Designing a minibinder against bacterial 7,8-dihydroneopterin aldolase

The target was bacterial 7,8-dihydroneopterin aldolase.

Target sequence: MGDNASSDTILIEGITFHAYHGASDEEQAVGHRYSVDVVLEYDIRAAAQSDDLSQTINYSAVAKRVLAVGTENRFRLIETLAEHIAADILQSFPVSAVEVTVRKLLPPMKVPAQAAGVRIRRERQKG

Starting binder sequence: NNEKVDRKKLARAAKEIREIRGYTDGEFKALVKRIEAMSEKQKVKFLKYLEKMLKIYRKFLYGE

The predicted pose of the binder on its target:
Amino acid sequence: MGDNASSDTILIEGITFHAYHGASDEEQAVGHRYSVDVVLEYDIRAAAQSDDLSQTINYSAVAKRVLAVGTENRFRLIETLAEHIAADILQSFPVSAVEVTVRKLLPPMKVPAQAAGVRIRRERQKG
Amino acid sequence: NNEKVDRKKLARAAKEIREIRGYTDGEFKALVKRIEAMSEKQKVKFLKYLEKMLKIYRKFLYGE
């Protein structure tokens, strides 16, 4: 019955916001469009078997917190933004791990790109 | 002499960035407010940054 090895995930993709992260004052002043994907590692079997909303993760609440971290801070590095998002999710929701992908859209780089970004995975520390 | 920013150029550059990046009215208003708070030296530096950014965008997005 109890299987601790679940590989189930919950996806929230394309959380989009305008924010003012950047390595220079000019970059921070101009702002950028960001897109964040979140993958939550969470055993969904109990919720699926019971059809009970209280046994799963509130996707809207997760997206709202991502938006808050992304818009209420000004970091130099998107690596730092990703770390803060991951930490906030692990602190706020009972997930075993989170994967966070932060993309800066239409980065002003000499080589054309749709986005530049980072992807991190962080696990809940047992304590 | 280039001691003061060309305000018409700065306004045009900011508007072009708005169009390329799809800023909402609120996002553009915030950009304008930040520009207005800059010193003359900061405005000159900022215009140079925007011009570099626009050159990149025009070349790769519009074939200019």
């Amino acid at each position: 019955m109890g299987d601790n090895a679940s590989s189930d995930t919950i996806l929230i993709e394309g959380i989009t916001f305008h924010a003012y992260h950047g390595a220079s004052d000019e970059e921070q002043a101009v702002g950028h469009r960001y897109s964040v994907d979140v993958v939550l590692e969470y055993d969904i079997r109990a919720a699926a078997q019971s059809d009970d909303l209280s046994q799963t993760i509130n996707y809207s609440a997760v997206a709202k917190r991502v938006l808050a971290v992304g818009t209420e801070n000004r970091f130099r590095l998107i690596e730092t933004l990703a770390e803060h998002i991951a930490a906030d999710i692990l602190q706020s929701f009972p997930v075993s791990a989170v994967e966070v992908t932060v993309r800066k859209l239409l980065p002003p780089m000499k080589v054309p790109a749709q986005a530049a970004g980072v992807r991190i995975r962080r696990e809940r520390q047992k304590g | 002499n280039n001691e003061k920013v060309d305000r018409k150029k700065l306004a045009r550059a900011a508007k072009e960035i708005r169009e390329i990046r799809g800023y909402t009215d609120g996002e553009f208003k915030a950009l304008v407010k930040r520009i207005e708070a800059m010193s003359e030296k900061q405005k000159v530096k900022f215009l140079k940054y925007l011009e570099k950014m626009l050159k990149i965008y025009r070349k790769f997005l519009y074939g200019e």

All structures were computed rather than measured, and each outcome came from comparing predicted interfaces.

The first variant carried Y23L+L31Y+F60I, in a binder loop, helix 2 and helix 3 respectively. The starting binder could not be placed reliably, so the old contacts were unknown. The predicted effect on binding was an improvement. L23 lay against target H18, and I60 against target P112. Y31 touched target H18, Y20 and V30 and hydrogen-bonded to the V30 backbone, which a leucine side chain cannot do. That bond may have helped, though no swap was tested alone. This variant became the template, the design that subsequent swaps were made on and judged against.

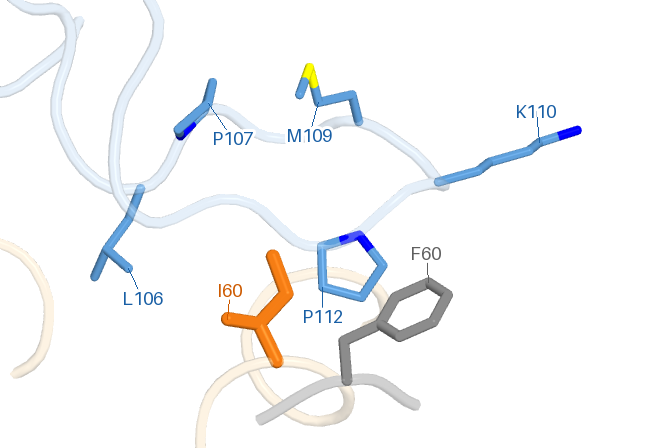
F60I beside target L106, M109 and P112, with the old side chain gray, the new one orange and target residues blue. Each close-up shows one of several predicted models, with close polar atoms joined by dashes; some don't hold up in repeat predictions, and the text doesn't count them.

R34W+L50Y replaced a helix 2 arginine that rested on target Y20, near the like charge of target R74, and a helix 3 leucine that touched target V30. The pair was worth a look because it severely impaired predicted binding. No reliable binding position remained. Any relief of charge repulsion was perhaps outweighed by the bulk of the new rings.

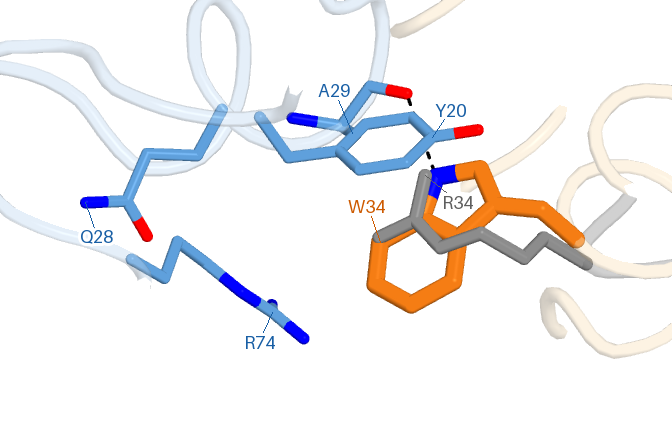
R34W beside target Y20, Q28, A29 and R74.

Y31S+R34Q+I60L altered the binder's contacts with target H18, Y20 and V30, and with P112. Applied to the template, it yielded a looser predicted binder with an uncertain placement. Serine was probably too short to cover the tyrosine's patch, but the other swaps may have contributed.

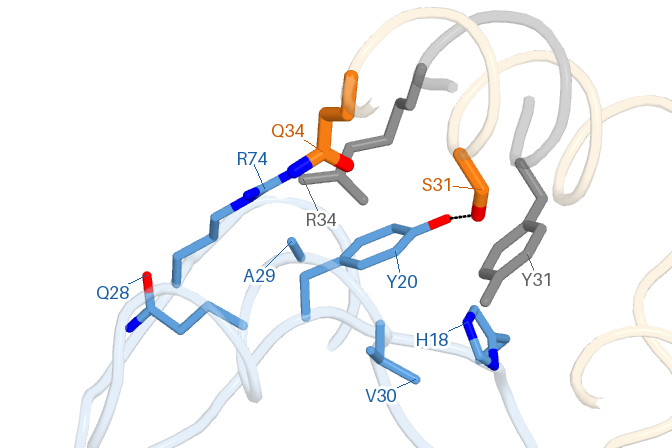
R34Q and Y31S beside target H18, Y20, V30 and R74.

E27D+Y31L changed the same tyrosine and a helix 2 glutamate that touched target H18, hydrogen-bonded to its backbone and formed a salt bridge with target R33. Modeling suggested that the binder lost affinity, and it gave no trustworthy complex. Aspartate keeps the charge but is one carbon shorter, so it may have failed to reach both partners.

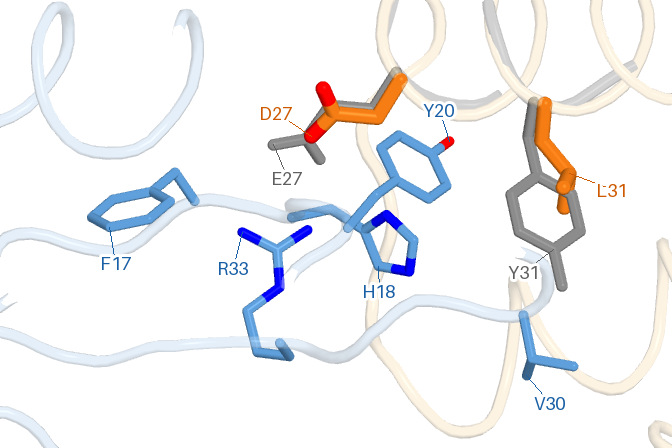
Y31L and E27D, laid onto the template's pose, beside target H18, Y20, V30 and R33.

L23K+R34A+Y57H replaced binder residues touching target H18, Y20 and L106 respectively. In the prediction, it appeared to impair binding greatly, and new contacts could not be assigned. Each swap shortened a side chain or made it more polar, which plausibly weakened packing across the interface.

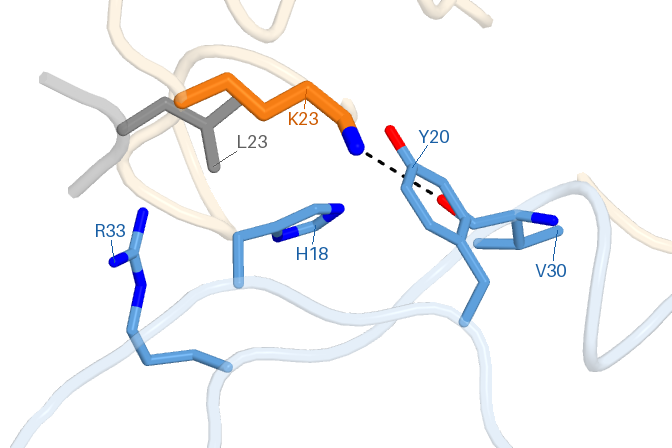
L23K beside target H18, Y20, V30 and R33.

R34Y+L61N changed the arginine against target Y20 and a helix 3 leucine against target L106. This sequence was predicted to bind more loosely and had no dependable orientation. Polar asparagine was probably a poor partner for the target leucine, although the tyrosine could also have been responsible.

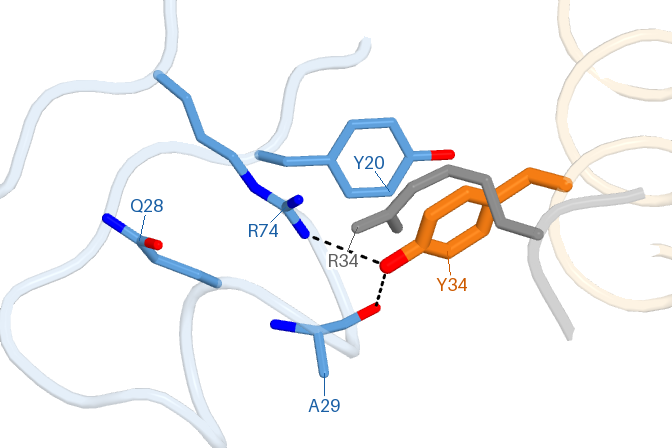
R34Y beside target Y20, Q28, A29 and R74.

R21V+E27R replaced the glutamate paired with target R33 and an arginine in helix 1. That arginine touched target R33, bonded to it through the binder backbone, and hydrogen-bonded to target H18 and the backbones of V30 and G31. The predicted effect was a large reduction in binding, with no settled placement. The charge reversal likely turned attraction to target R33 into repulsion, while valine offered no side-chain hydrogen bonds.

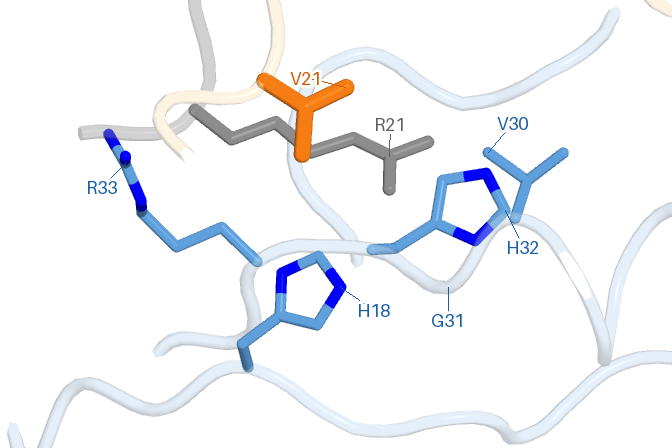
R21V beside target H18, V30, G31, H32 and R33.

Y31L+I60T changed the tyrosine on target H18, Y20 and V30 and the isoleucine on target P112. It merited a look because predicted binding hardly moved, and the template was kept. L31 only grazed target A29 and V30, while T60 still met P112. Binder I17 gained contact with target V30, binder R21 traded its hydrogen bonds to target H18 and V30 for one to H32, and binder E27 lost its bond to the H18 backbone. The new contacts may have offset the losses. Since Y31L was tolerated here, E27D became the likelier culprit in E27D+Y31L.

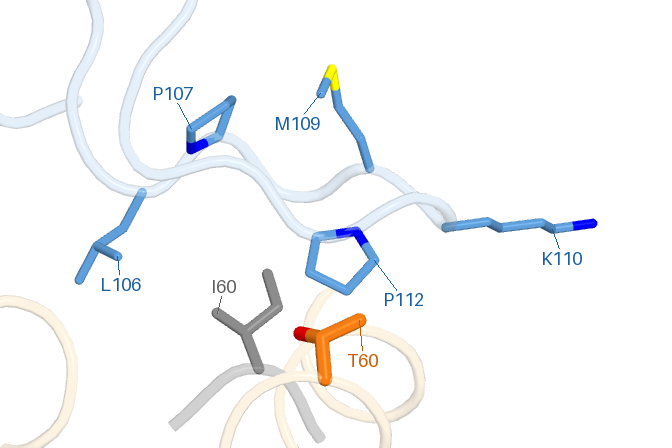
I60T beside target L106, M109 and P112.

A14V+R21H lay in helix 1, where the alanine had no lasting target contact and the arginine engaged target H18, V30, G31 and R33. These swaps yielded a tighter predicted binder, which became the template. V14 also made no lasting contact. H21 kept the hydrogen bonds to target H18 and R33, lost those to V30 and G31, and nestled against target H18 and H32. Binder M53 now reached H32 too. A compact ring may have fitted these histidines better, though an indirect effect of V14 remained possible.

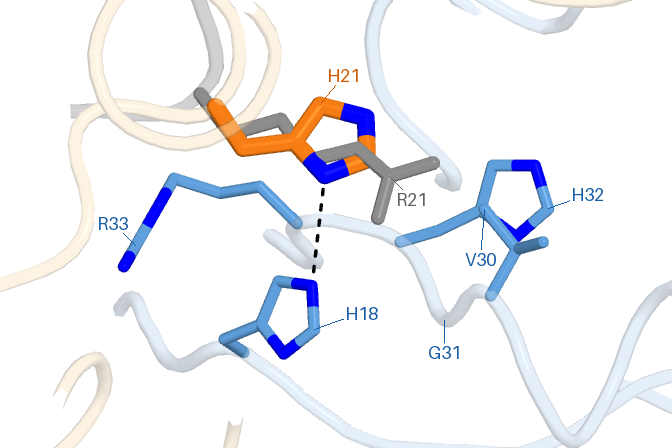
R21H beside target H18, V30, G31, H32 and R33.

M38L+L61N changed a loop methionine with no persistent target contact and the leucine on target L106. Modeling suggested a loss of affinity relative to the new template. Neither new residue held on to the target, so the missing nonpolar contact with L106 was the simplest explanation.

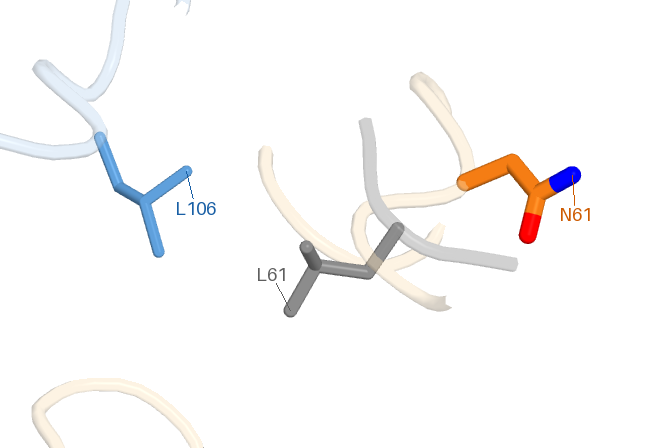
L61N beside target L106.

G22Q+R34V replaced a loop glycine, whose backbone bonded to target R33, and the arginine on target Y20, which in this template also bonded to the target A29 backbone. The pair appeared to impair modeled binding. Q22 kept the backbone bond, but V34 lost steady contact. The arginine's reach was probably worth more than the cost of sitting near target R74.

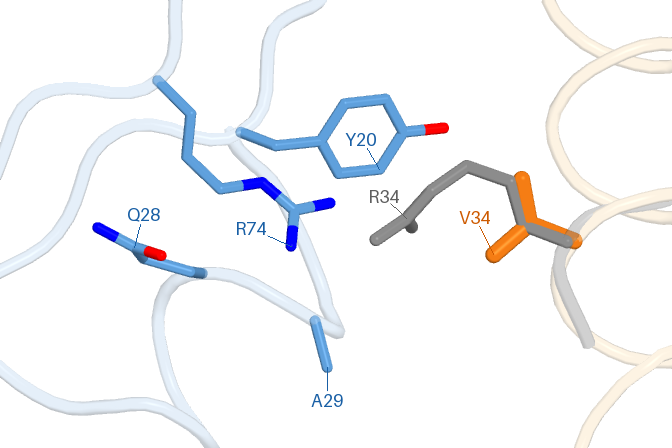
R34V beside target Y20, Q28, A29 and R74.

L23W+F46W enlarged the loop leucine on target H18 and a helix 3 phenylalanine on target A29 and V30. The sequence was predicted to bind far more loosely and could not be positioned with confidence. The tryptophans may have crowded the interface.

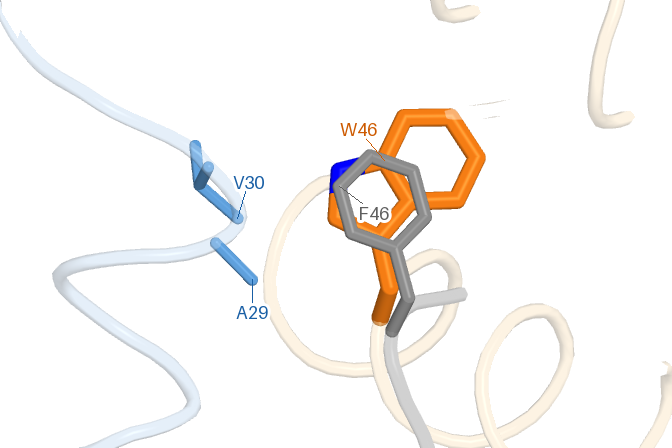
F46W beside target A29 and V30.

Y31M+Y57H+I60E changed the tyrosine bonded to the target V30 backbone, the tyrosine that touched target L106 and P108 and bonded to the L106 backbone, and the isoleucine on target P112. The computed effect was a sharp reduction in binding, leaving no reliable complex. A charge against nonpolar proline was plausibly costly, as was losing both tyrosines.

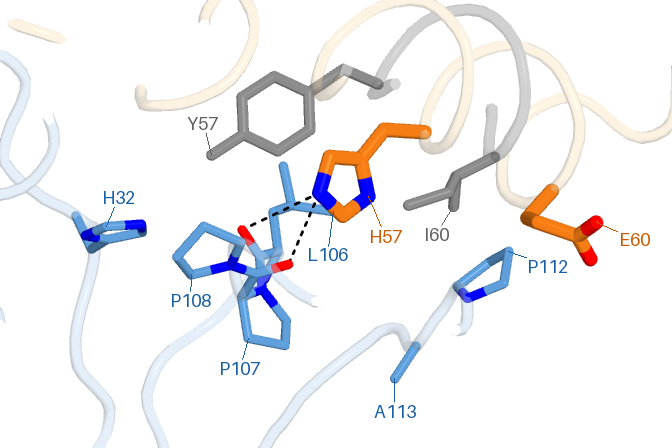
Y57H and I60E beside target H32, L106, P108 and P112.

R34H+F46M+I56A replaced the binder residues on target Y20 and A29, on A29 and V30, and on P108, respectively. It was of interest because it weakened predicted binding. H34 preserved the arginine's contacts with Y20 and A29, and binder M38 gained contact with A29. However, M46 retained only V30, A56 merely brushed target P108 and M109, and binder Y57 left P108. Poorer coverage of that proline was a likely cause.

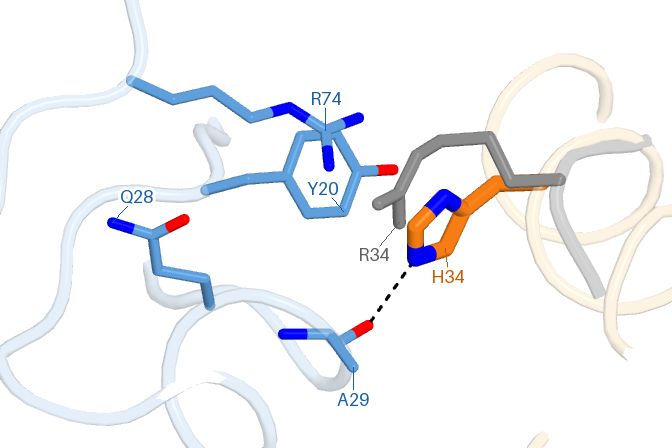
R34H beside target Y20, Q28, A29 and R74.

Y31M+I56L changed the tyrosine on target H18, Y20 and V30 and the isoleucine on target P108. It yielded a much looser predicted binder with no clear placement. Methionine lacks the tyrosine hydroxyl, but so did the leucine tolerated there earlier, so the contacts did not explain the size of the loss.

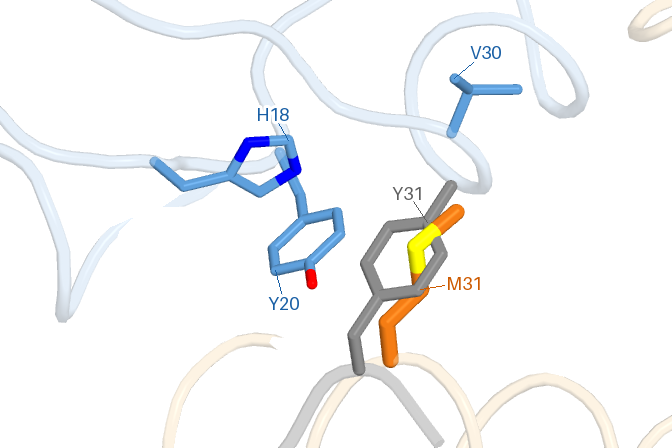
Y31M beside target H18, Y20 and V30.

E27S+I56H replaced the glutamate linking target H18 and R33 and the isoleucine on target P108. Modeling suggested a large loss of affinity, and the binder's position became uncertain. Serine could not supply the salt bridge, and histidine probably matched the proline less well than a nonpolar side chain.

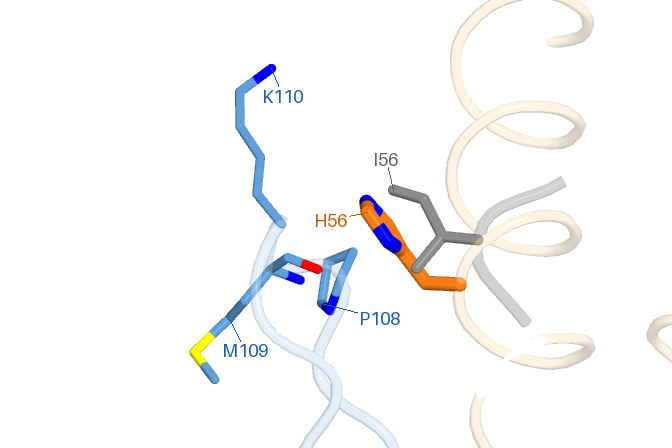
I56H beside target P108, M109 and K110.

F46W+L61V changed the phenylalanine on target A29 and V30 and the leucine on target L106. It appeared to impair computed binding. W46 touched only A29, while V61 kept L106. Binder H21 gained target L106 and binder I60 gained L106 and A113, but binder H21 and R34 lost hydrogen bonds to target H18 and A29, and binder M53 left V30. The larger ring may have shifted the binder.

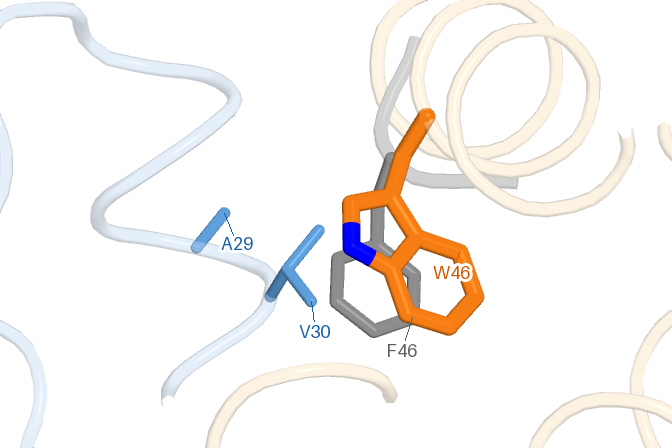
F46W, from F46W+L61V, beside target A29 and V30.

F46W+L61R altered the same contacts with target A29, V30 and L106. This sequence was expected to bind more loosely. W46 touched both A29 and V30 and bonded to the A29 backbone, but R61 scarcely reached L106, and binder M53 and I56 lost target H32 and P108. Weaker packing along helix 3 probably outweighed the new bond.

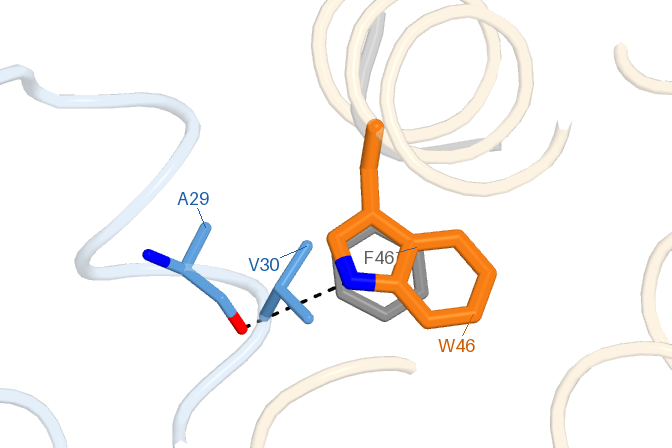
F46W, from F46W+L61R, beside target A29 and V30.

M53Q+Y57D lay in helix 3, where the methionine touched target V30, H32 and P108, and the tyrosine touched target L106 and P108 and bonded to the L106 backbone. The predicted effect was a large improvement in binding, and both swaps were kept. Q53 still lay against V30 and H32 and now hydrogen-bonded to H32 and the L106 backbone, while D57 stayed against L106. Binder K52 gained a salt bridge with target E26, and binder R34 and K59 settled against target A29 and P112. Binder H21 let go of target H18, and binder F46 of V30. The glutamine amide may have helped by bridging a target strand and loop, but its effect was not separated from the aspartate's.

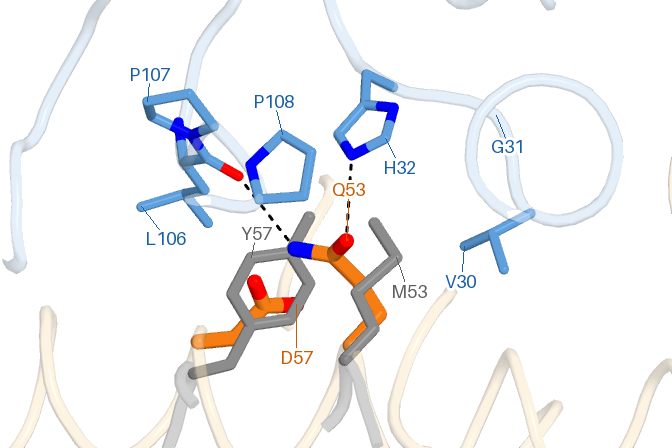
M53Q and Y57D beside target V30, H32, L106 and P108.

The best design overall carried A14V+R21H+Y23L+L31Y+M53Q+Y57D+F60I. It had a confidently modeled interface and was predicted to bind far better than the start.

Final binder sequence: NNEKVDRKKLARAVKEIREIHGLTDGEFKAYVKRIEAMSEKQKVKFLKYLEKQLKIDRKILYGE

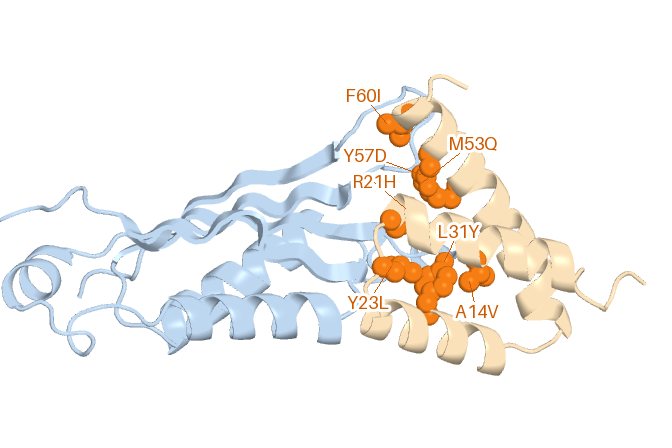
The whole final complex, with the target pale blue, the binder pale orange and side chains that differ from the start as orange spheres.

The predictions favored a binder that combined well-placed polar groups with nonpolar packing, although swaps always came in groups, so each preference was an inference. Around target H18, H32 and R33, they favored a compact histidine at binder position 21, backbone hydrogen bonds from 21 and 22, leucine at 23 and a full-length glutamate at 27. Around target Y20, A29 and V30, they favored tyrosine at 31 (leucine was tolerated in one pairing), arginine at 34 despite the nearby positive charge, and phenylalanine at 46.

Further along helix 3, the favored design set Y49 and K52 against target E26 and used glutamine at 53, accompanied by aspartate at 57, to link target H32 and L106. Aliphatic side chains at 56, 60 and 61 covered target P108, P112 and L106. The predictions argued against shortening or reversing the acid at 27, replacing the arginine at 34, putting tryptophan at 23, 34 or 46, replacing the isoleucine at 56, and placing a charge at 60 or a polar side chain at 61.